User: The target is a bacterial protein containing a methylated-DNA-[protein]-cysteine S-methyltransferase DNA binding domain.

Target sequence, possibly a single domain: MSAASAGAGDRFTPFEASVAAVLDALRPGEVVTYGEVAAEAGHPGAHRAVGRFLGLHDGFPWWRVVTSTGRLVPGHEVEQADRLAAEGVATGDGRVRPG

Starting minibinder, 91 residues: PEAEILLHMMNAYRFIASLRRRGRDPRPAIERAANYLARAAQKSGLSADEAEGIFERFFELNDPELRRHPEARRDLLEAAREAVRMIREAE

This is the structural model for those sequences.
């Protein structure tokens, strides 16, 4: 059975639901790391799985999530920077800048 | 819906406790918890009173665990009270 059958009803696993809950609670101007999302979702250390979740599911504020060093999403830096700027978050050199 | 809210409250409690243990500011996590709870209740069509009942059940059901980190318990209670206020204001 493929993973697609597990997601065919558009239900999230408990992990995915917890990640979605953290992401949905972010407000404009907040920036968090993948590791912080994972930890707040009850799964410290699961930062790569958060990245995978964001890659698989639309409708979450992906632009508010950065690496531990503040790096933006490779290949999407211009769009991410534009969205962050609209929320008052400065970026430069592919990274968020300290406020 | 209720089960997801209760799980998220436990995750938030544990995360806040972890932040405090590490000397980190818990305020952003408290605010995110309040935002989540208010939005989850609204998405589920819960009144402020219904949401408050669910939040109160969380504290009753998990009292032994919550006593382990009293400051995080108080932070989550603050978040829950703020969420109820947000739901009520939107009614």
């Amino acid at each position: 059975m493929s993973a697609a059958s597990a997601g065919a009803g558009d239900r999230f696993t408990p992990f995915e639901a917890s990640v979605a809950a953290v992401l949905d609670a972010l407000r404009p101007g907040e920036v968090v790391t993948y590791g912080e999302v994972a930890a707040e979702a009850g799964h410290p250390g699961a930062h790569r799985a958060v990245g995978r979740f964001l890659g698989l599911h639309d409708g979450f504020p992906w632009w508010r999530v950065v690496t531990s060093t503040g790096r933006l999403v490779p290949g999407h830096e211009v769009e991410q920077a534009d969205r962050l700027a609209a929320e008052g978050v400065a970026t430069g050199d592919g990274r968020v800048r300290p406020g | 819906p209720e089960a997801e809210i209760l799980l998220h409250m436990m995750n938030a409690y544990r995360f806040i406790a972890s932040l405090r243990r590490r000397g980190r500011d818990p305020r952003p996590a408290i605010e995110r918890a309040a935002n989540y709870l208010a939005r989850a209740a609204q998405k589920s069509g819960l009144s402020a009173d219904e949401a408050e009942g669910i939040f109160e059940r969380f504290f009753e059901l998990n009292d032994p665990e919550l006593r382990r980190h009293p400051e995080a318990r108080r932070d989550l209670l603050e978040a829950a009270r703020e969420a109820v206020r947000m739901i009520r204001e939107a009614e």

What is the site like?

Advisor: It combines small helical residues, including the target's A17, A21, V22, A25, A39 and A41, with acidic D24, E30, E36 and E40 and basic R27. Every structure and effect on binding here comes from computation rather than experiment.

User: Does the binder mutation F15Y tend to improve or spoil binding?

Advisor: It is predicted to improve it greatly. Both rings, on helix 1, rest against the target's A39 and E40. A hydroxyl may suit these acidic surroundings, but the unchanged contacts don't explain the gain. This variant becomes the current lead.

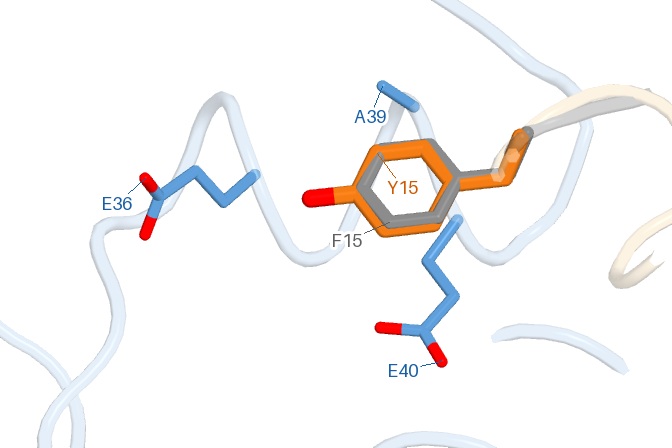
F15Y beside target E36, A39 and E40, with the old side chain gray, the new one orange and target residues blue. Throughout, dashed lines are the polar contacts of just the one model drawn; a bond that most other predictions lack is treated as absent in the text.

User: Does R32I bring about stronger binding than the current lead's?

Advisor: No, predicted binding weakens sharply. R32, on helix 2, lies against the target's A25 and L26 and forms salt bridges with its E30 and E40. Isoleucine cannot pair with either acid, which probably explains why no reliable binding arrangement emerges.

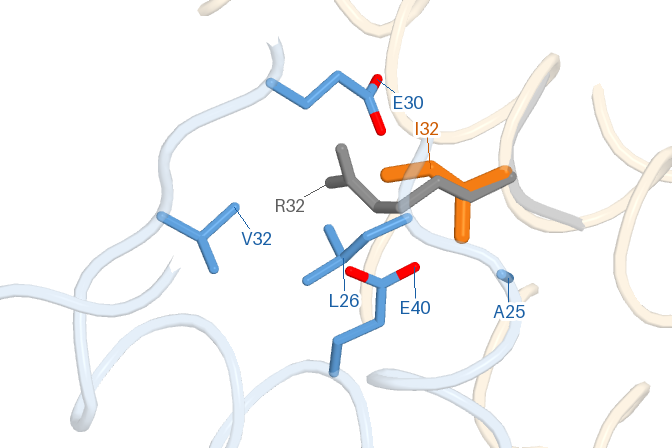
R32I laid onto the earlier pose, with target A25, L26, E30, V32 and E40.

User: Tell me if Y36I with A40E compromises binding.

Advisor: Yes, modelled binding is badly compromised. The binder sits differently, and position 36 on helix 2 loses touch with the target's A21. Nearby binder position 40 makes no lasting contact before or after. Neither mutation can be blamed alone.

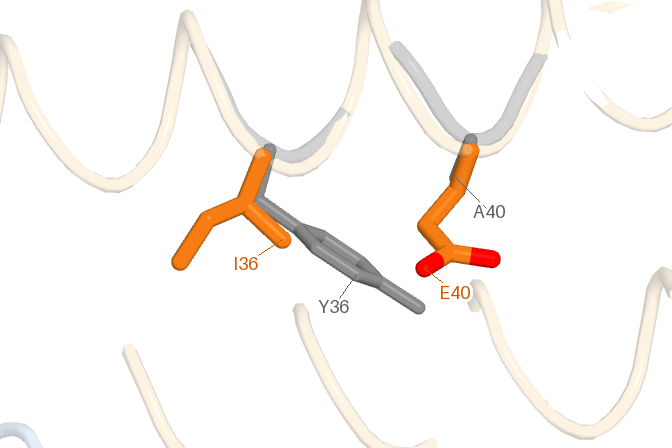
Y36I and A40E, with the old binder laid onto the new pose and no target residue close enough to draw.

User: Is the Y15Q and Y36Q variant worse at binding than the current lead?

Advisor: Yes, it is predicted to be much worse, with no dependable pose. Y15 covers the target's A39 and E40, and Y36 its A21. Flexible, polar glutamines probably replace that ring surface poorly.

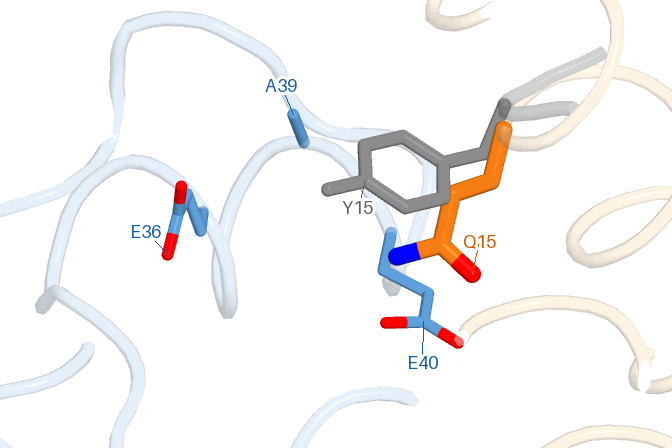
Y15Q laid onto the earlier pose, with target E36, A39 and E40.

User: Does R39L with D75F weaken or strengthen the binder's grip?

Advisor: It greatly weakens the predicted grip, leaving the binder's placement uncertain. R39, on helix 2, donates a hydrogen bond to the backbone of target D24, which leucine's side chain cannot do. D75, on helix 4, has no stable target contact, so the lost bond is the likelier cause, though it isn't isolated.

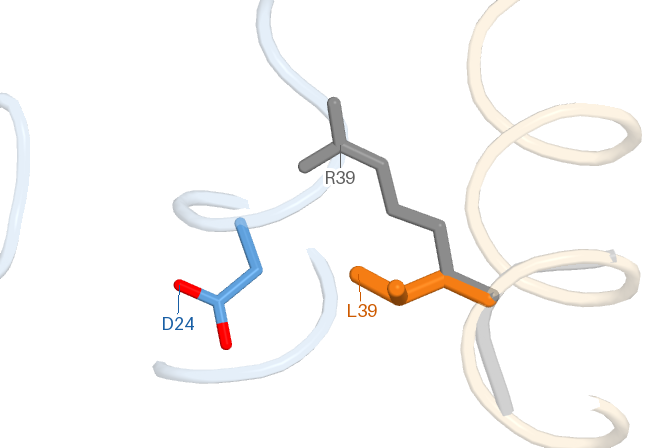
R39L laid onto the earlier pose, with target D24.

User: Predict the consequence of R32K with R39H for target engagement.

Advisor: Probably much weaker engagement, with no convincing pose. Lysine keeps the charge but lacks arginine's broad guanidinium group, which may be needed to span target E30 and E40. Histidine may also be too short to reach the backbone of target D24.

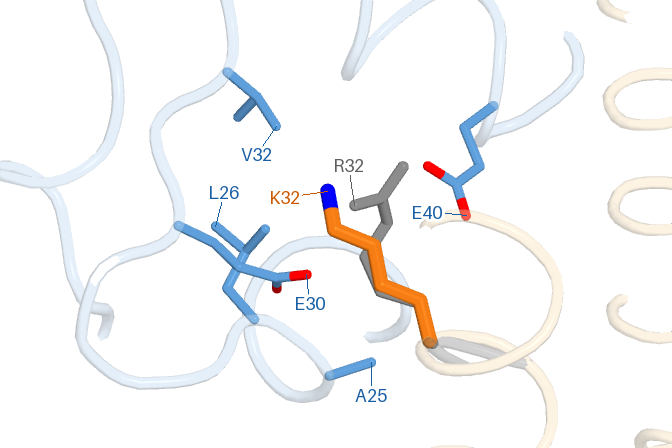
R32K laid onto the earlier pose, with target A25, L26, E30, V32 and E40.

User: Do H8V and Y36V together tend to improve or spoil binding?

Advisor: They are predicted to spoil it. H8, on helix 1, and Y36 both touch the target's A21; V36 still does, but V8 does not. The binder's N35 also loses its hydrogen bond to the backbone of target A25. The two smaller side chains may leave this patch loosely filled.

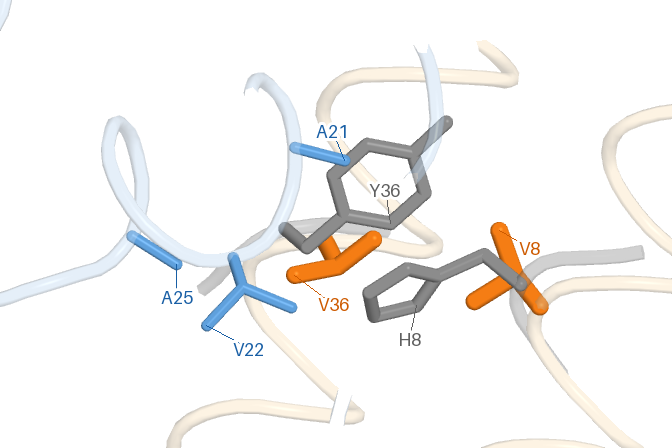
Y36V and H8V, with target A21, V22 and A25.

User: Does N11L with Y15H bring about stronger binding?

Advisor: No, computed binding falls steeply, and the pose changes. N11, on helix 1, fits against target A41 and G42 and hydrogen-bonds to the A41 backbone. Leucine lacks that polar group and only grazes other residues, including target T67 and S68. H15 meets target E36 and hydrogen-bonds to E40, apparently without making up the loss.

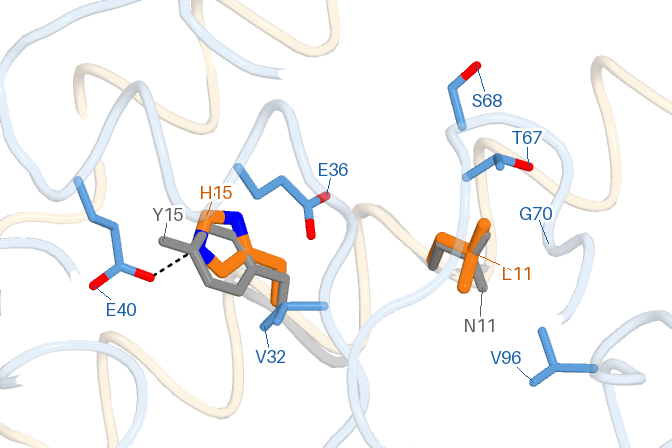
N11L and Y15H, with the old binder laid onto the new pose, near target residues including E36, E40, T67 and S68.

User: Tell me if L7A with N35D compromises binding.

Advisor: Yes, severely in the prediction, which finds no trustworthy pose. L7, on helix 1, only brushes target S18, while N35, on helix 2, hydrogen-bonds to the backbone of target A25. Aspartate cannot donate such a bond and brings negative charge to an acidic site, a plausible cause, though L7A may contribute.

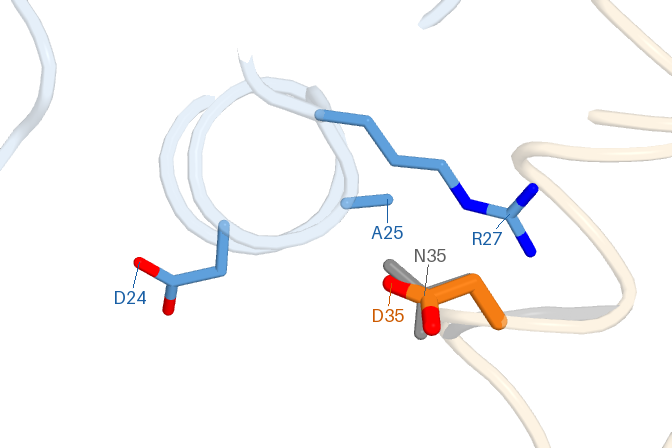
N35D laid onto the earlier pose, with target D24, A25 and R27.

User: Is the N35M variant worse at binding than the current lead?

Advisor: Yes, it is expected to be far worse. The binder shifts, and methionine finds no lasting partner. Losing the hydrogen bond to target A25 may be the reason, suggesting that this position needs a donor.

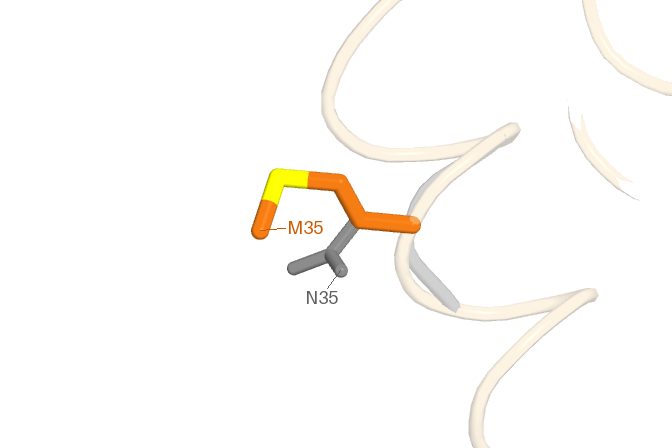
N35M, with the old binder laid onto the new pose and no target residue close enough to draw.

User: Does R24F weaken or strengthen the grip?

Advisor: It weakens the modelled grip greatly, and no clear pose remains. R24 sits in a binder loop and forms a salt bridge with target E36. Uncharged phenylalanine cannot, so that pairing probably helps position the binder.

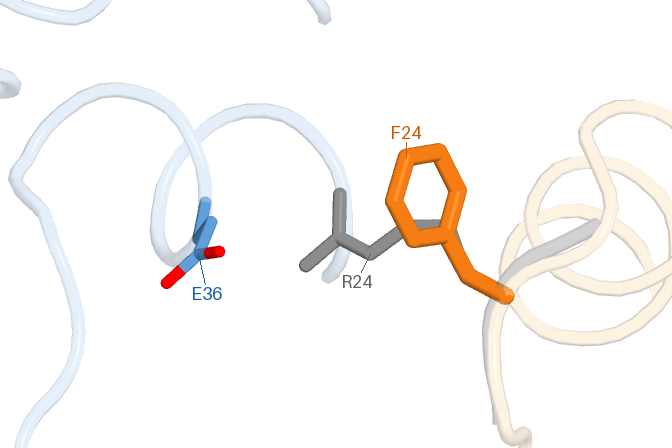
R24F laid onto the earlier pose, with target E36.

User: Predict the consequence of R24E with R32A.

Advisor: Probably far weaker engagement, without a credible pose. The pair removes the salt bridges to target E30, E36 and E40, and the new glutamate may repel E36. The current lead still carries only F15Y.

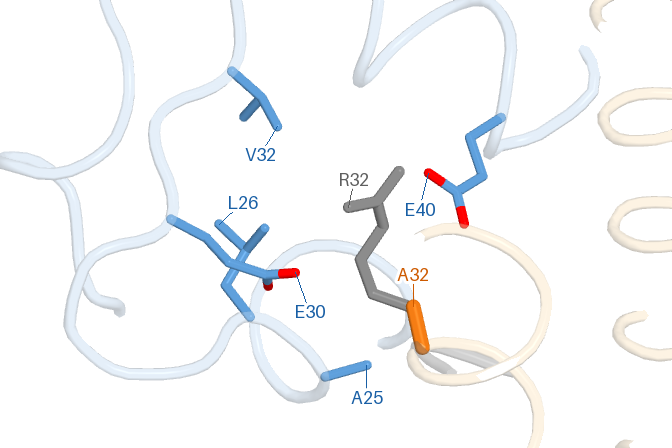
R32A laid onto the earlier pose, with target A25, L26, E30, V32 and E40.

User: Does Y36I with R74E tend to improve or spoil binding?

Advisor: It is predicted to improve it greatly. Where tyrosine touches only target A21, I36 nestles against A21, V22 and A25, a nonpolar patch suited to a branched aliphatic side chain. The binder's N11 gains a hydrogen bond to target S18, while its H8 leaves target A21. Position 74, on helix 4, has no persistent target contact either way, so I36 is the likelier contributor, though not isolated. The earlier loss with Y36I may therefore reflect its partner, A40E. Y36I and R74E both join the current lead.

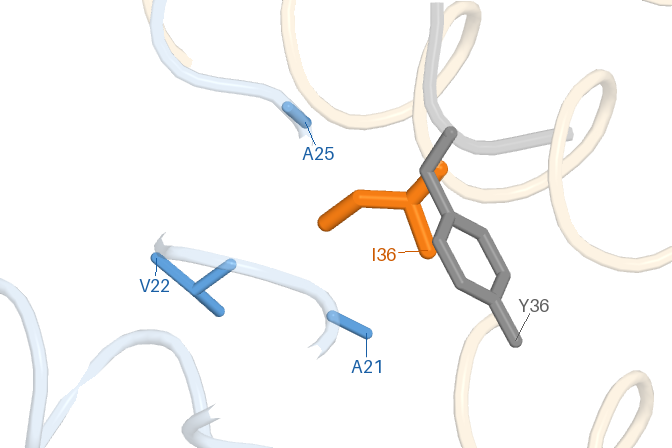
Y36I, with target A21, V22 and A25.

User: Does L7Y with N11Y bring about stronger binding than this lead's?

Advisor: No, predicted binding is much weaker. In an altered pose, Y7 meets target G9, F12 and A17, while Y11 meets A20 and A21 and hydrogen-bonds to D24. N11's bonds to target S18 and A41 are gone. The rings may be too bulky for the original fit, and their new contacts seem not to compensate.

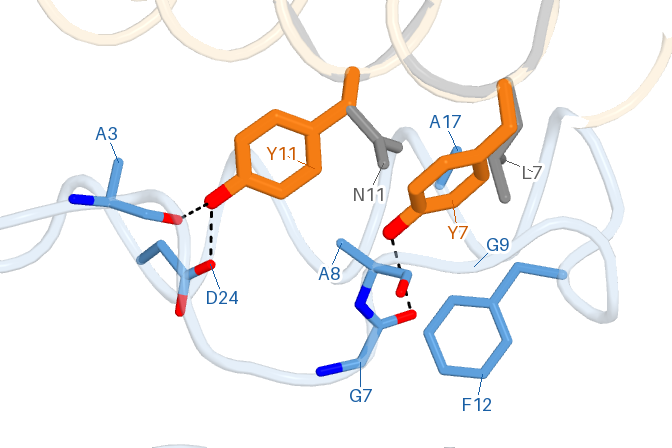
N11Y and L7Y, with the old binder laid onto the new pose, near target residues including G9, F12, A17 and D24.

User: Tell me if E4M with N35R compromises binding.

Advisor: It doesn't; it strengthens predicted binding. On helix 1, M4 reaches target A17, where E4 has no regular partner. N35 only rests against target A25 in the current lead, whereas R35 hydrogen-bonds to that backbone and forms a salt bridge with target E30. It also lies along target R27, despite their like charges. Either mutation could supply the gain, and both are carried forward.

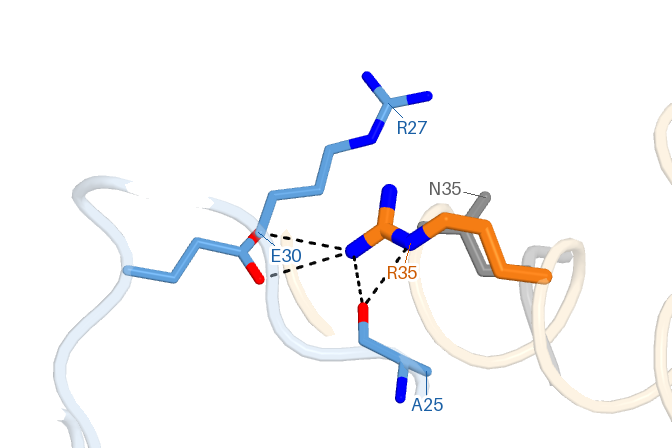
N35R, with target A25, R27 and E30.

User: Is the G53R and P64E variant worse at binding than the current lead?

Advisor: No, it is computed to be about equivalent. Both positions lie on helix 3, without sustained target contact before or after, which fits the lack of effect. Neither mutation is kept.

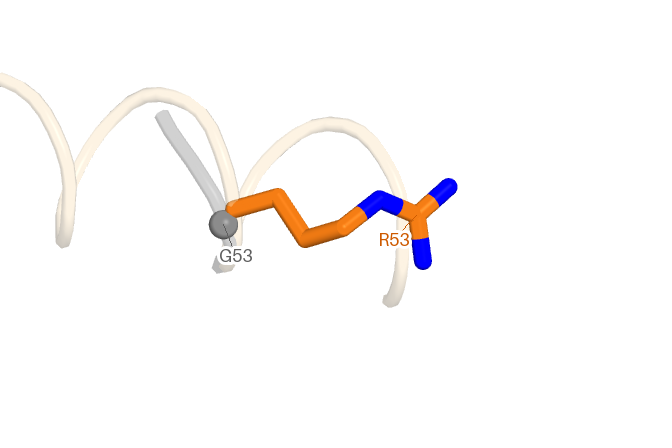
G53R, with no target residue close enough to draw.

User: Does R32N weaken or strengthen the grip?

Advisor: It weakens the predicted grip sharply. Asparagine hydrogen-bonds to target E40 but gives up the salt bridges to E30 and E40 and the contact with A25 and L26. Polarity alone seems a poor substitute for arginine's charge and reach.

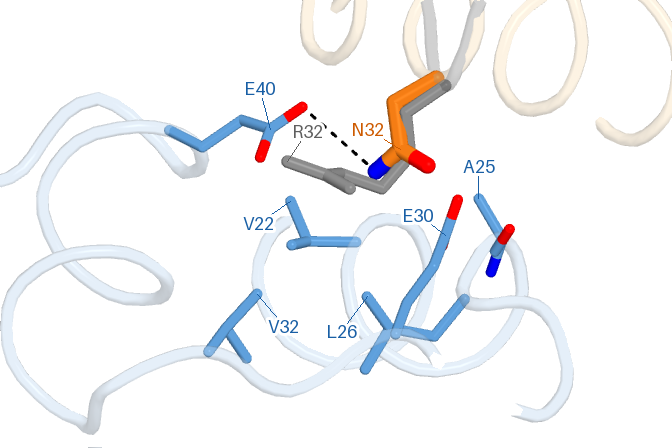
R32N, with target V22, A25, L26, E30, V32 and E40.

User: Which design is best overall, and what does this target want?

Advisor: The best carries E4M, F15Y, N35R, Y36I and R74E. It is predicted to bind far better than the start, with a confidently modelled interface.

Its sequence: PEAMILLHMMNAYRYIASLRRRGRDPRPAIERAARILARAAQKSGLSADEAEGIFERFFELNDPELRRHPEAREDLLEAAREAVRMIREAE

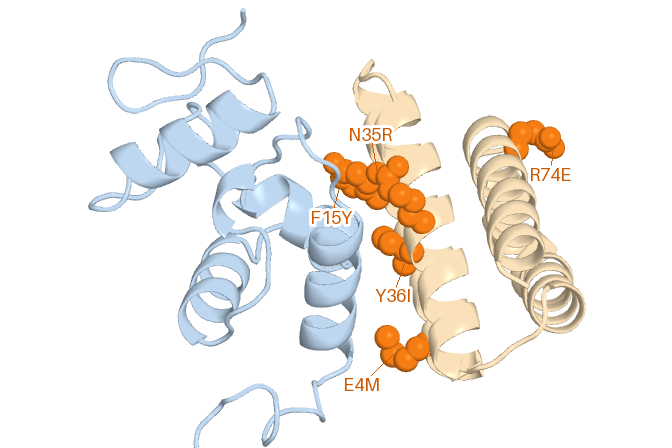
The final complex, with the target pale blue, the binder pale orange and side chains that differ from the start as orange spheres.

The predictions favor nonpolar contact with the target's alanine-rich helix, flanked by arginines facing its acids. On binder helix 2, that means R32 spanning target E30 and E40, a donor such as R35 for the A25 backbone, and I36 against A21, V22 and A25. On helix 1, they favor compact, polar N11 between target S18 and A41, Y15 over A39 and E40, and possibly M4 on A17. Among the gains, only F15Y is isolated.

They disfavor replacing binder R32, putting phenylalanine in place of R24, or removing the donor at 35, although R24's salt bridge is not among the final design's main contacts. Paired mutations also caution, less directly, against leucine or tyrosine at 11, smaller polar residues at 15, replacing R39, and adding acids at 24, 35 or 40.